Student: The target is a flavodoxin-like fold domain-containing protein from Bacillales: MKVLTVVSHPRRESLTFAIAERFIQGLKDAGHEVEIADLYGEEFNPLLYEQDEPDWDNPNKTYSPRVHAEMERLKRNDGLAFIFPLWWYSLPAMVKGYIDRVWNYGFAYGGTRLPHKKVLWIPLVGETEESLKKRNFVTMISHYLNAGLAGYTGIPQSEVAFLYNTLAEDIENEEEVKKHYESLFHRAYELGNTYSHSLTKK

The starting binder is a nanobody, numbered sequentially along its chain: QVQLVESGGGLVQVGGSLRLSCVVSGSLFDIASVGWYRQAPGKRREMVADIFSLGTKYYAGSVKGRFTISRDNAKKTSYLQMNNVKPEDTGVYYCRLSLARSYWGQGTQVTVSS

Modelled complex:
């Protein structure tokens, strides 16, 4: 498949990009083609201005040139992946702004649907799985991404793969910290390598 | 504990070459990204080159084609080969190790003389 991998972090040398590197290697080893959208590196503006505000009477409204360029990038890919730090139990402003501007009326909804077969959300979580589960945040975030975003725009397969404890603050032994990051990298690789497995289920 | 020590700085003539080294203590080197940054007097610190743990490289436009970043995981060392240096390459060069957190070296001075 052709998979668009959207990566969002202000630093290219971040853990987010290290995870993305392994995920992309997994995709390629499984025979997928990969296009990368580095939102910070490409200087995407997350602010929605009046030109990109939907006109409910005009599903064919011409949006800003950057929005149309991003719509074309989406259309040329068969699947999506979003890799980002989970900030404030949600999408970072950069990713949210990408969705606000680009998943717009007449393209992603409003008599139309996104054409992608699958979206995979890979949030990096500073805290442990236990900590995130404690107040139902795993369920809340998964429902928002899967039902609210993927479901509303017509993507038939949506999965959230949390990568937990990315800060590793509770691990004092340096060798155990290394093993923890290696396990996150292995999981990222496997998520890429198995990306299309849910699409072949009977 | 992670410590980074840069070396190889010094005085170099315009058009000359210099090789910087960054030795990293601890076990995290081979899974982390390494970056080289520089700071000229009165200016902000800027990225020069990055090398990811799997070997992917990125360069600032101002040094592309002149500088080469590399890493040797067995020696826990990153290198910055500086060729055809210019006066604007003068500054303190820092290495940076990155995962969820960043670790910085103390820096090494590079001075390009005419």
């Amino acid at each position: 498949m052709k998979v668009l991998t959207v990566v969002s972090h202000p630093r290219r040398e971040s853990l987010t990009f290290a995870i993305a590197e392994r995920f992309i290697q997994g995709l390629k080893d499984a025979g997928h083609e990969v296009e990368i959208a580095d939102l910070y590196g490409e200087e995407f503006n997350p602010l929605l201005y009046e030109q990109d505000e939907p006109d409910w009477d005009n599903p064919n409204k011409t949006y800003s040139p950057r929005v149309h360029a991003e719509m074309e990038r989406l259309k040329r890919n068969d699947g999506l992946a979003f890799i980002f730090p989970l900030w404030w139990y949600s999408l970072p402003a950069m990713v949210k702004g990408y969705i606000d501007r680009v998943w717009n009326y007449g393209f992603a909804y409003g008599g139309t649907r996104l054409p992608h077969k699958k979206v995979l959300w890979i949030p990096l979580v500073g805290e442990t799985e236990e900590s995130l589960k404690k107040r139902n945040f795993v369920t809340m975030i998964s429902h928002y991404l899967n039902a609210g975003l993927a479901g509303y725009t017509g993507i038939p397969q949506s999965e959230v793969a949390f990568l937990y404890n990315t800060l590793a603050e509770d691990i004092e032994n340096e060798e155990e910290v290394k093993k923890h990051y290696e396990s996150l990298f292995h999981r990222a690789y496997e998520l890429g390598n198995t990306y299309s497995h849910s699409l072949t289920k009977k | 504990q992670v410590q980074l020590v840069e070396s190889g700085g010094g005085l170099v003539q315009v058009g000359g070459s210099l090789r910087l080294s960054c030795v990293v203590s601890g076990s995290l080197f081979d899974i982390a990204s390494v970056g080289w940054y520089r700071q000229a007097p009165g200016k902000r610190r800027e990225m020069v080159a990055d090398i990811f743990s799997l070997g992917t490289k990125y360069y600032a436009g101002s040094v592309k084609g002149r500088f080469t970043i590399s890493r040797d995981n067995a020696k826990k060392t990153s290198y910055l080969q500086m060729n055809n240096v210019k006066p604007e390459d003068t500054g303190v060069y820092y290495c940076r190790l990155s995962l969820a957190r960043s670790y910085w070296g103390q820096g090494t001075q590079v001075t390009v003389s005419s």

Where do they meet?

Tutor: The site spans two stretches of the target. One runs from a loop carrying Arg11, Arg12 and Glu13 into a helix with Phe17, Ala18, Glu21 and Arg22. The other includes a loop with Leu167 and Glu169 and a helix running through Glu174, Lys178 and Tyr181 to Phe185. The binder's CDR1 lies mainly against that second helix, CDR2 faces the first stretch, and CDR3 reaches both. The structures are modelled, so every effect on binding is a prediction rather than a measurement.

Student: Does Ser27Lys, in CDR1, reduce the binder's affinity for the target?

Tutor: No, predicted affinity stays about as it is. Ser27 hydrogen-bonds through its backbone to the target's Glu174. Lysine keeps that bond, rests against Glu174 and Glu175, and forms a salt bridge with Glu175. Surface salt bridges often gain little over contact with water, which may apply here. The starting design remains the incumbent, our best so far.

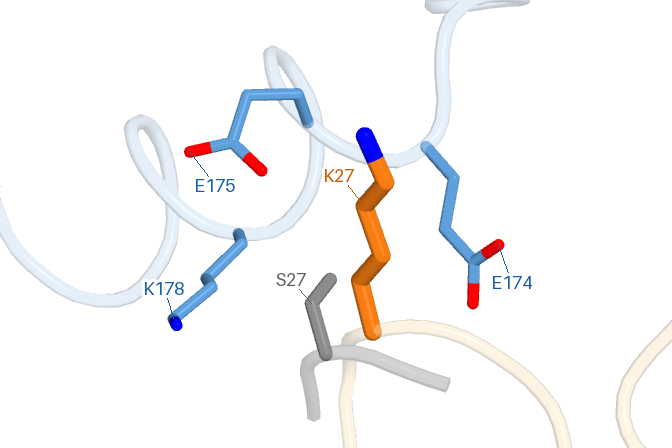
Ser27Lys near the target's Glu174, Glu175 and Lys178, with the old side chain gray, the new one orange and target residues blue. In every panel, a dashed line is a polar contact in that particular model; a bond that most other predictions lack is treated as absent in the text.

Student: How does binding shift, if at all, with Phe52Tyr in CDR2?

Tutor: It isn't predicted to shift appreciably. Both rings lie against the target's Arg12, Glu13 and Glu21. Tyrosine adds a hydrogen bond to the Arg12 backbone, but the binder's Arg101 loses its salt bridge with Glu169, so the changes may cancel. Phenylalanine stays.

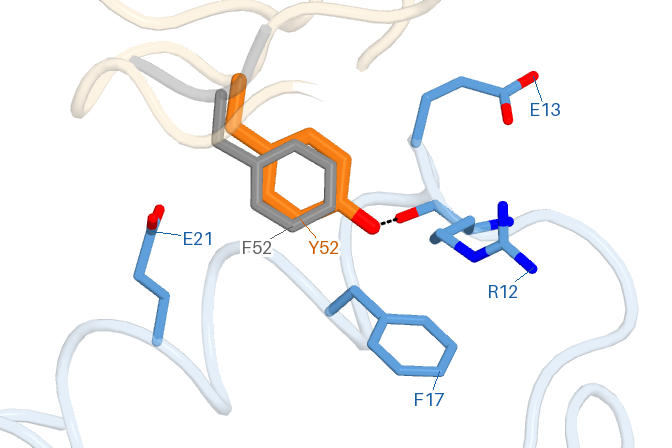
Phe52Tyr with the target's Arg12, Glu13, Phe17 and Glu21.

Student: Is the Ser27Gln mutant a poorer binder than the incumbent?

Tutor: No, it is modelled as roughly equivalent. The backbone bond to the target's Glu174 persists, and the longer side chain adds contact with that residue, without enough benefit to displace serine.

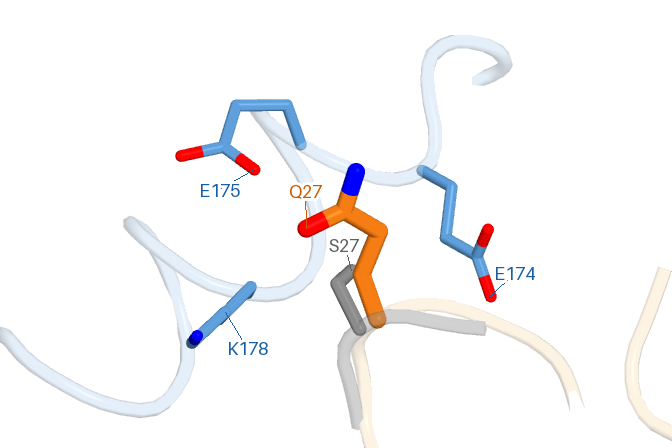
Ser27Gln with the target's Glu174, Glu175 and Lys178.

Student: Is Arg101Tyr, in CDR3, expected to increase affinity?

Tutor: No; little change is expected. Arginine's salt bridge with the target's Glu169 gives way to a hydrogen bond from tyrosine to the Leu167 backbone, and the binder's Ala100 gains contact with Tyr181. A positive charge seems dispensable here, though the incumbent keeps it.

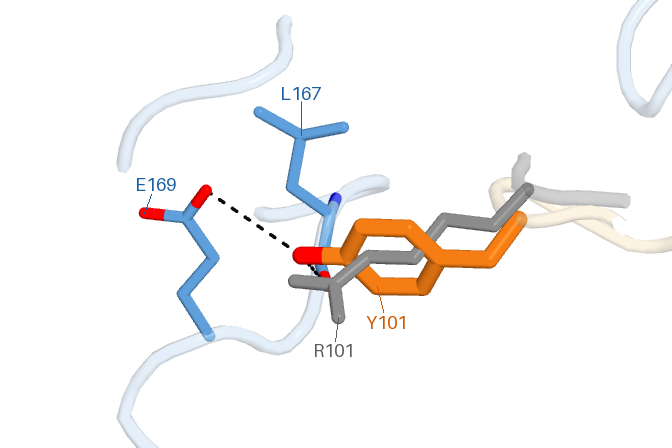
Arg101Tyr with the target's Leu167 and Glu169.

Student: Does Asp30Glu, in CDR1, reduce affinity?

Tutor: No, the prediction is about the same, so aspartate stays. Either acid forms a salt bridge with the target's Lys178. The longer glutamate also leans on that lysine, but comes near the negative Glu182, perhaps offsetting any gain.

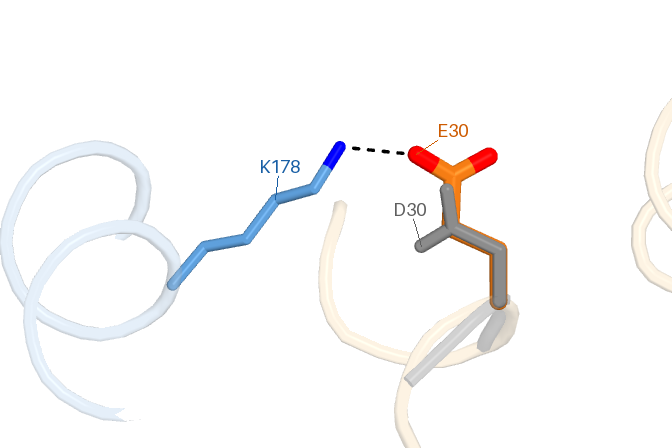
Asp30Glu with the target's Lys178.

Student: Can you tell me how binding shifts with Asp50Gln in CDR2?

Tutor: It shifts upward in the prediction. Asp50 puts a negative charge close to the target's Glu13, whereas neutral glutamine donates a hydrogen bond to it. Turning repulsion into attraction is the likely reason. The binder's Ile31 also gains contact with Phe185, and its Arg101 bonds to the Leu167 backbone. This mutant becomes the incumbent.

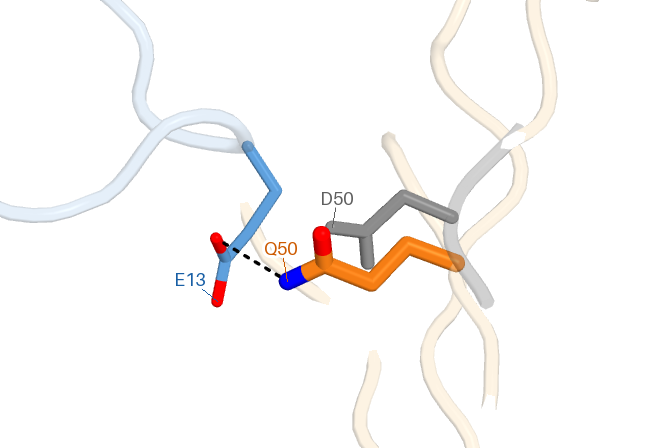
Asp50Gln with the target's Glu13.

Student: Is the Arg101Thr mutant a poorer binder than this new incumbent?

Tutor: Yes, it is predicted to be poorer, and arginine stays. Arg101 now reaches the backbone of the target's Leu167, while short threonine only grazes Leu167 and Arg11. Since tyrosine makes a bond to that backbone too and is tolerated, reach appears to matter more than charge.

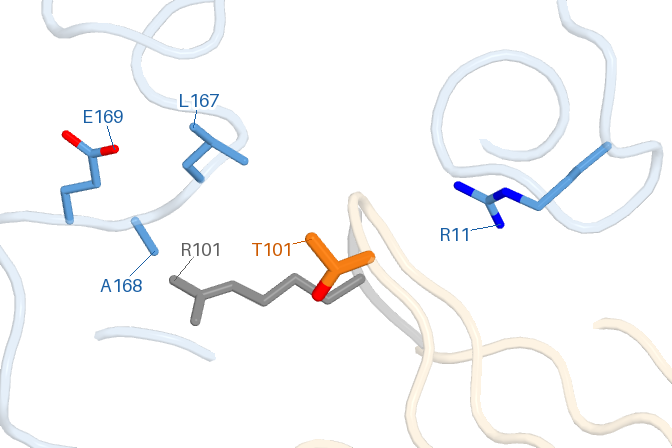
Arg101Thr with the target's Arg11, Leu167, Ala168 and Glu169.

Student: Is Phe52Leu expected to increase affinity?

Tutor: Yes, a large increase is expected. In the incumbent, the ring lies against the target's Arg12 and Glu13; leucine instead contacts Glu13 and Glu21. Farther away, the binder's Ser27 gains hydrogen bonds to Glu174 and Lys178, while its Arg101 loses the Leu167 bond. A smaller side chain may let the binder seat better, though the local contacts hardly explain so large a gain. Asp50Gln/Phe52Leu is now the incumbent.

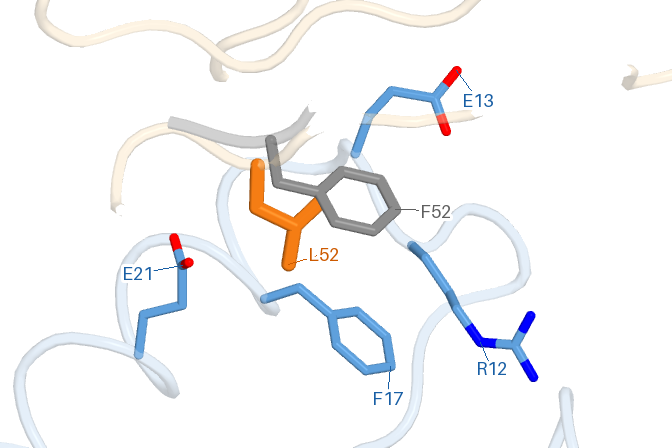
Phe52Leu with the target's Arg12, Glu13, Phe17 and Glu21.

Student: Does Ser33Ile, in CDR1, reduce affinity?

Tutor: Yes, it reduces predicted affinity sharply. Both side chains touch the target's Glu13, but with isoleucine the binder's Gln50 loses its hydrogen bond to that glutamate. The binder's Leu28 and Ile31 also lose contact with Glu174 and Tyr181, respectively. Despite new Glu13 contacts from the binder's Gly35 and Tyr37, a bulky hydrophobic group seems to crowd this polar spot. Serine stays.

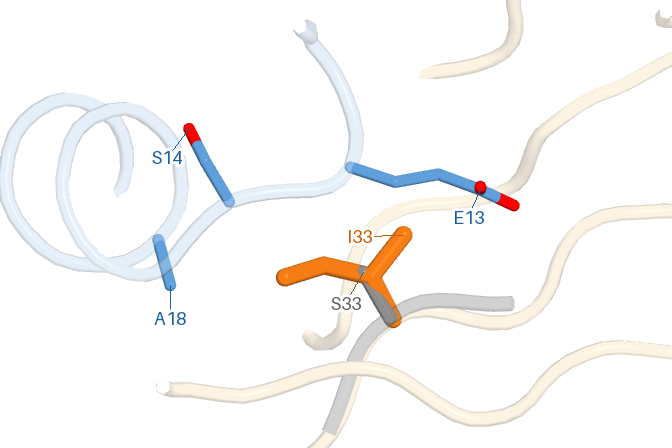
Ser33Ile with the target's Glu13, Ser14 and Ala18.

Student: Which way, if any, does binding shift with Ile31Asp in CDR1?

Tutor: Downward, according to the prediction, so isoleucine stays. It nestles against the target's Lys178 and Tyr181. Aspartate forms a salt bridge with Lys178 and touches Phe185, but leaves Tyr181 and sits close to the like-charged Glu182. The binder's Asp30 also loses its own bridge to Lys178. In effect, one salt bridge replaces another, probably at the cost of hydrophobic contact and added repulsion.

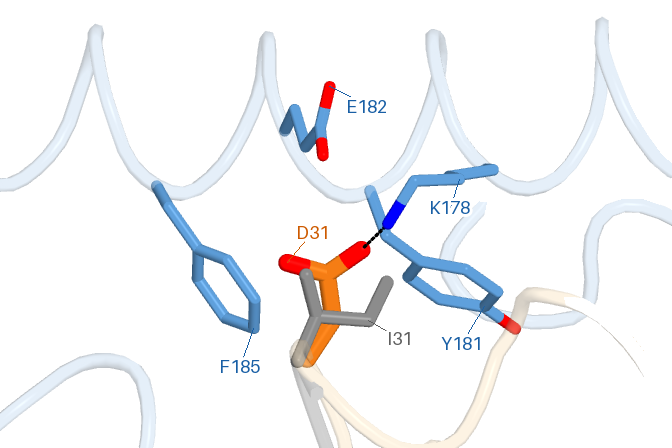
Ile31Asp with the target's Lys178, Tyr181, Glu182 and Phe185.

Student: Is the Leu52Val mutant a poorer binder than the incumbent?

Tutor: No, it is predicted to be a better one. Leucine touches the target's Glu13 and Glu21, while valine settles against Phe17, Ala18 and Glu21. The binder's Ser53 gains contact with Ala18, and its Gly55 gains a backbone hydrogen bond to Glu21 as Ser53 loses a bond there. The compact side chain seems to let CDR2 fit more closely against the helix. Asp50Gln/Phe52Val takes over as incumbent.

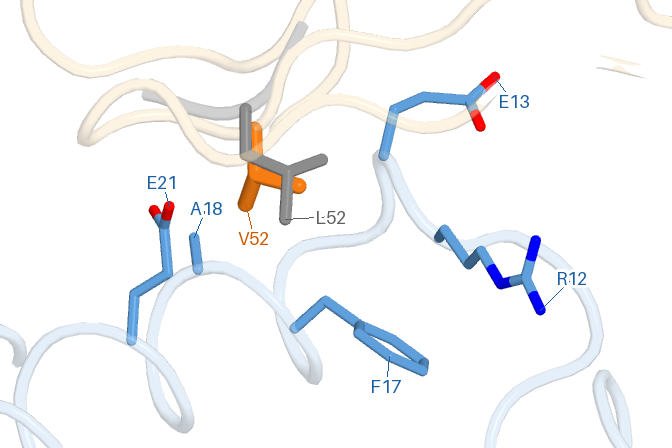
Leu52Val with the target's Arg12, Glu13, Phe17, Ala18 and Glu21.

Student: Is Gln50Met expected to increase affinity?

Tutor: No; a decrease is expected, and glutamine stays. It contacts the target's Arg12 and Glu13 and hydrogen-bonds to Glu13. Methionine is similar in length but has no donor group, and keeps only the Arg12 contact. Some CDR1 contacts rearrange too, but the result suggests that glutamine's hydrogen bond adds something beyond removing aspartate's charge.

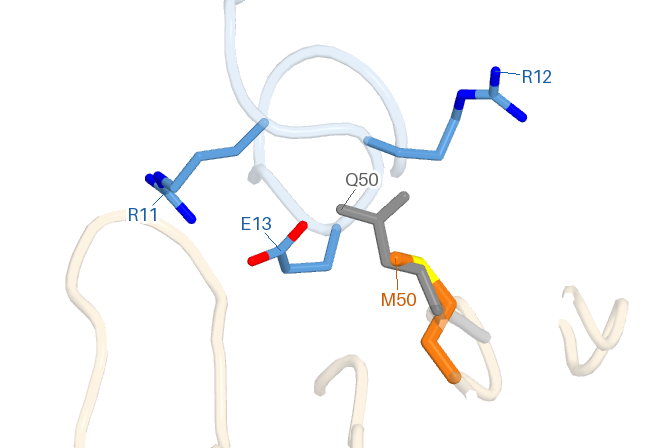
Gln50Met with the target's Arg11, Arg12 and Glu13.

Student: Does Ser27Val reduce affinity?

Tutor: No, modelled affinity is much the same, and the incumbent stands. Serine now hydrogen-bonds to the target's Glu174 and Lys178. Valine gives up those bonds and simply rests against Glu174, Glu175 and Lys178. Together with the lysine and glutamine mutants, this points to a tolerant position.

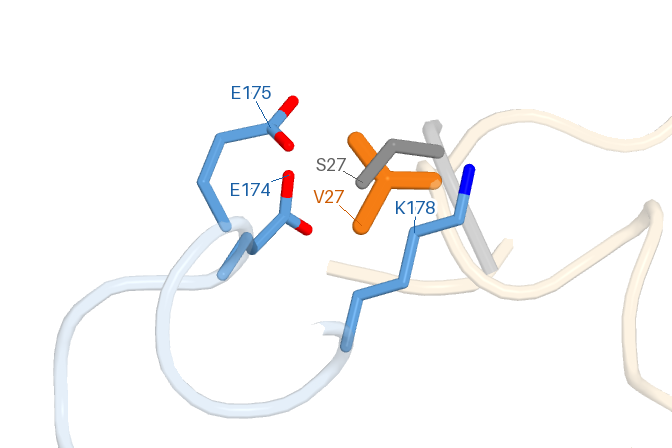
Ser27Val with the target's Glu174, Glu175 and Lys178.

Student: How does binding shift, if at all, with Ser33Phe?

Tutor: It is predicted to shift downward, so serine stays. Serine touches just the target's Glu13, whereas the ring also reaches Ser14, Phe17 and Ala18. Yet the binder's Ser27 loses its existing bonds to Glu174 and Lys178, gaining one to the Glu174 backbone instead. As with isoleucine, extra bulk may push CDR1 out of place, so more contact need not mean a better fit.

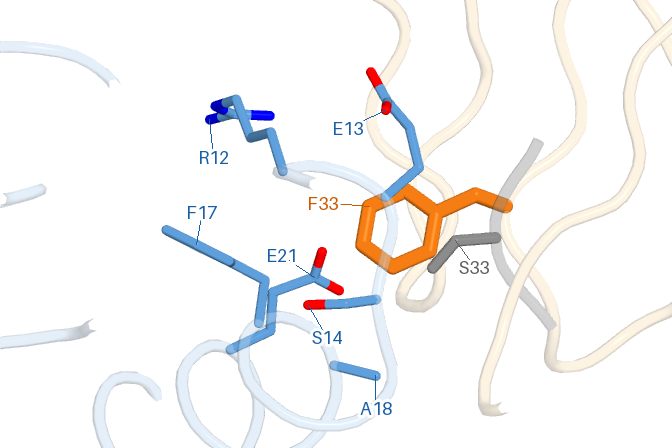
Ser33Phe with the target's Arg12, Glu13, Ser14, Phe17, Ala18 and Glu21.

Student: Is the Tyr58Asp mutant, changed in CDR2, a poorer binder than the incumbent?

Tutor: Yes, poorer in the prediction. Tyrosine lies against the target's Arg12, and aromatic rings make good partners for arginine's broad side chain. Aspartate has the complementary charge but scarcely reaches it, and some CDR1 contacts with Glu174 and Lys178 are lost as well. The ring's surface seems more useful here than a charge on a short side chain, and tyrosine stays.

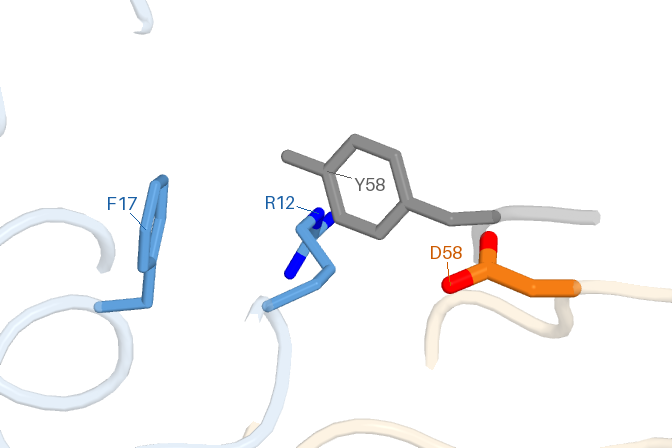
Tyr58Asp with the target's Arg12 and Phe17.

Student: Which design is best overall?

Tutor: Asp50Gln/Phe52Val, which has a confidently modelled interface and is predicted to bind far better than the start: QVQLVESGGGLVQVGGSLRLSCVVSGSLFDIASVGWYRQAPGKRREMVAQIVSLGTKYYAGSVKGRFTISRDNAKKTSYLQMNNVKPEDTGVYYCRLSLARSYWGQGTQVTVSS

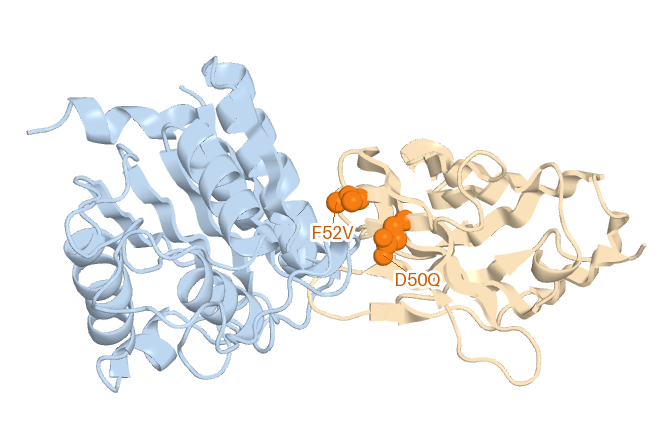
The whole final complex, with the target pale blue, the binder pale orange and side chains that differ from the start as orange spheres.

Student: What does this target want from a binder?

Tutor: The predictions favor a close, polar fit around the target's Glu13: a neutral hydrogen-bond donor such as glutamine at binder position 50 and a small serine at 33, alongside the binder's Tyr37 and Arg96, which bond to Glu13 but are untested. At 52 they favor a compact aliphatic side chain, with valine best of those tried, against the target's Phe17, Ala18 and Glu21.

Elsewhere they favor the binder's Tyr58 against Arg12 and its hydrophobic Ile31 against Lys178 and Tyr181. Either acid serves at 30 as a partner for Lys178, position 101 seems to need enough length to reach the target's Leu167 loop, and 27 accepts varied side chains.

They disfavor aspartate at binder positions 31, 50 and 58, methionine at 50, bulky hydrophobic groups at 33, aromatic rings at 52 and a short side chain such as threonine at 101.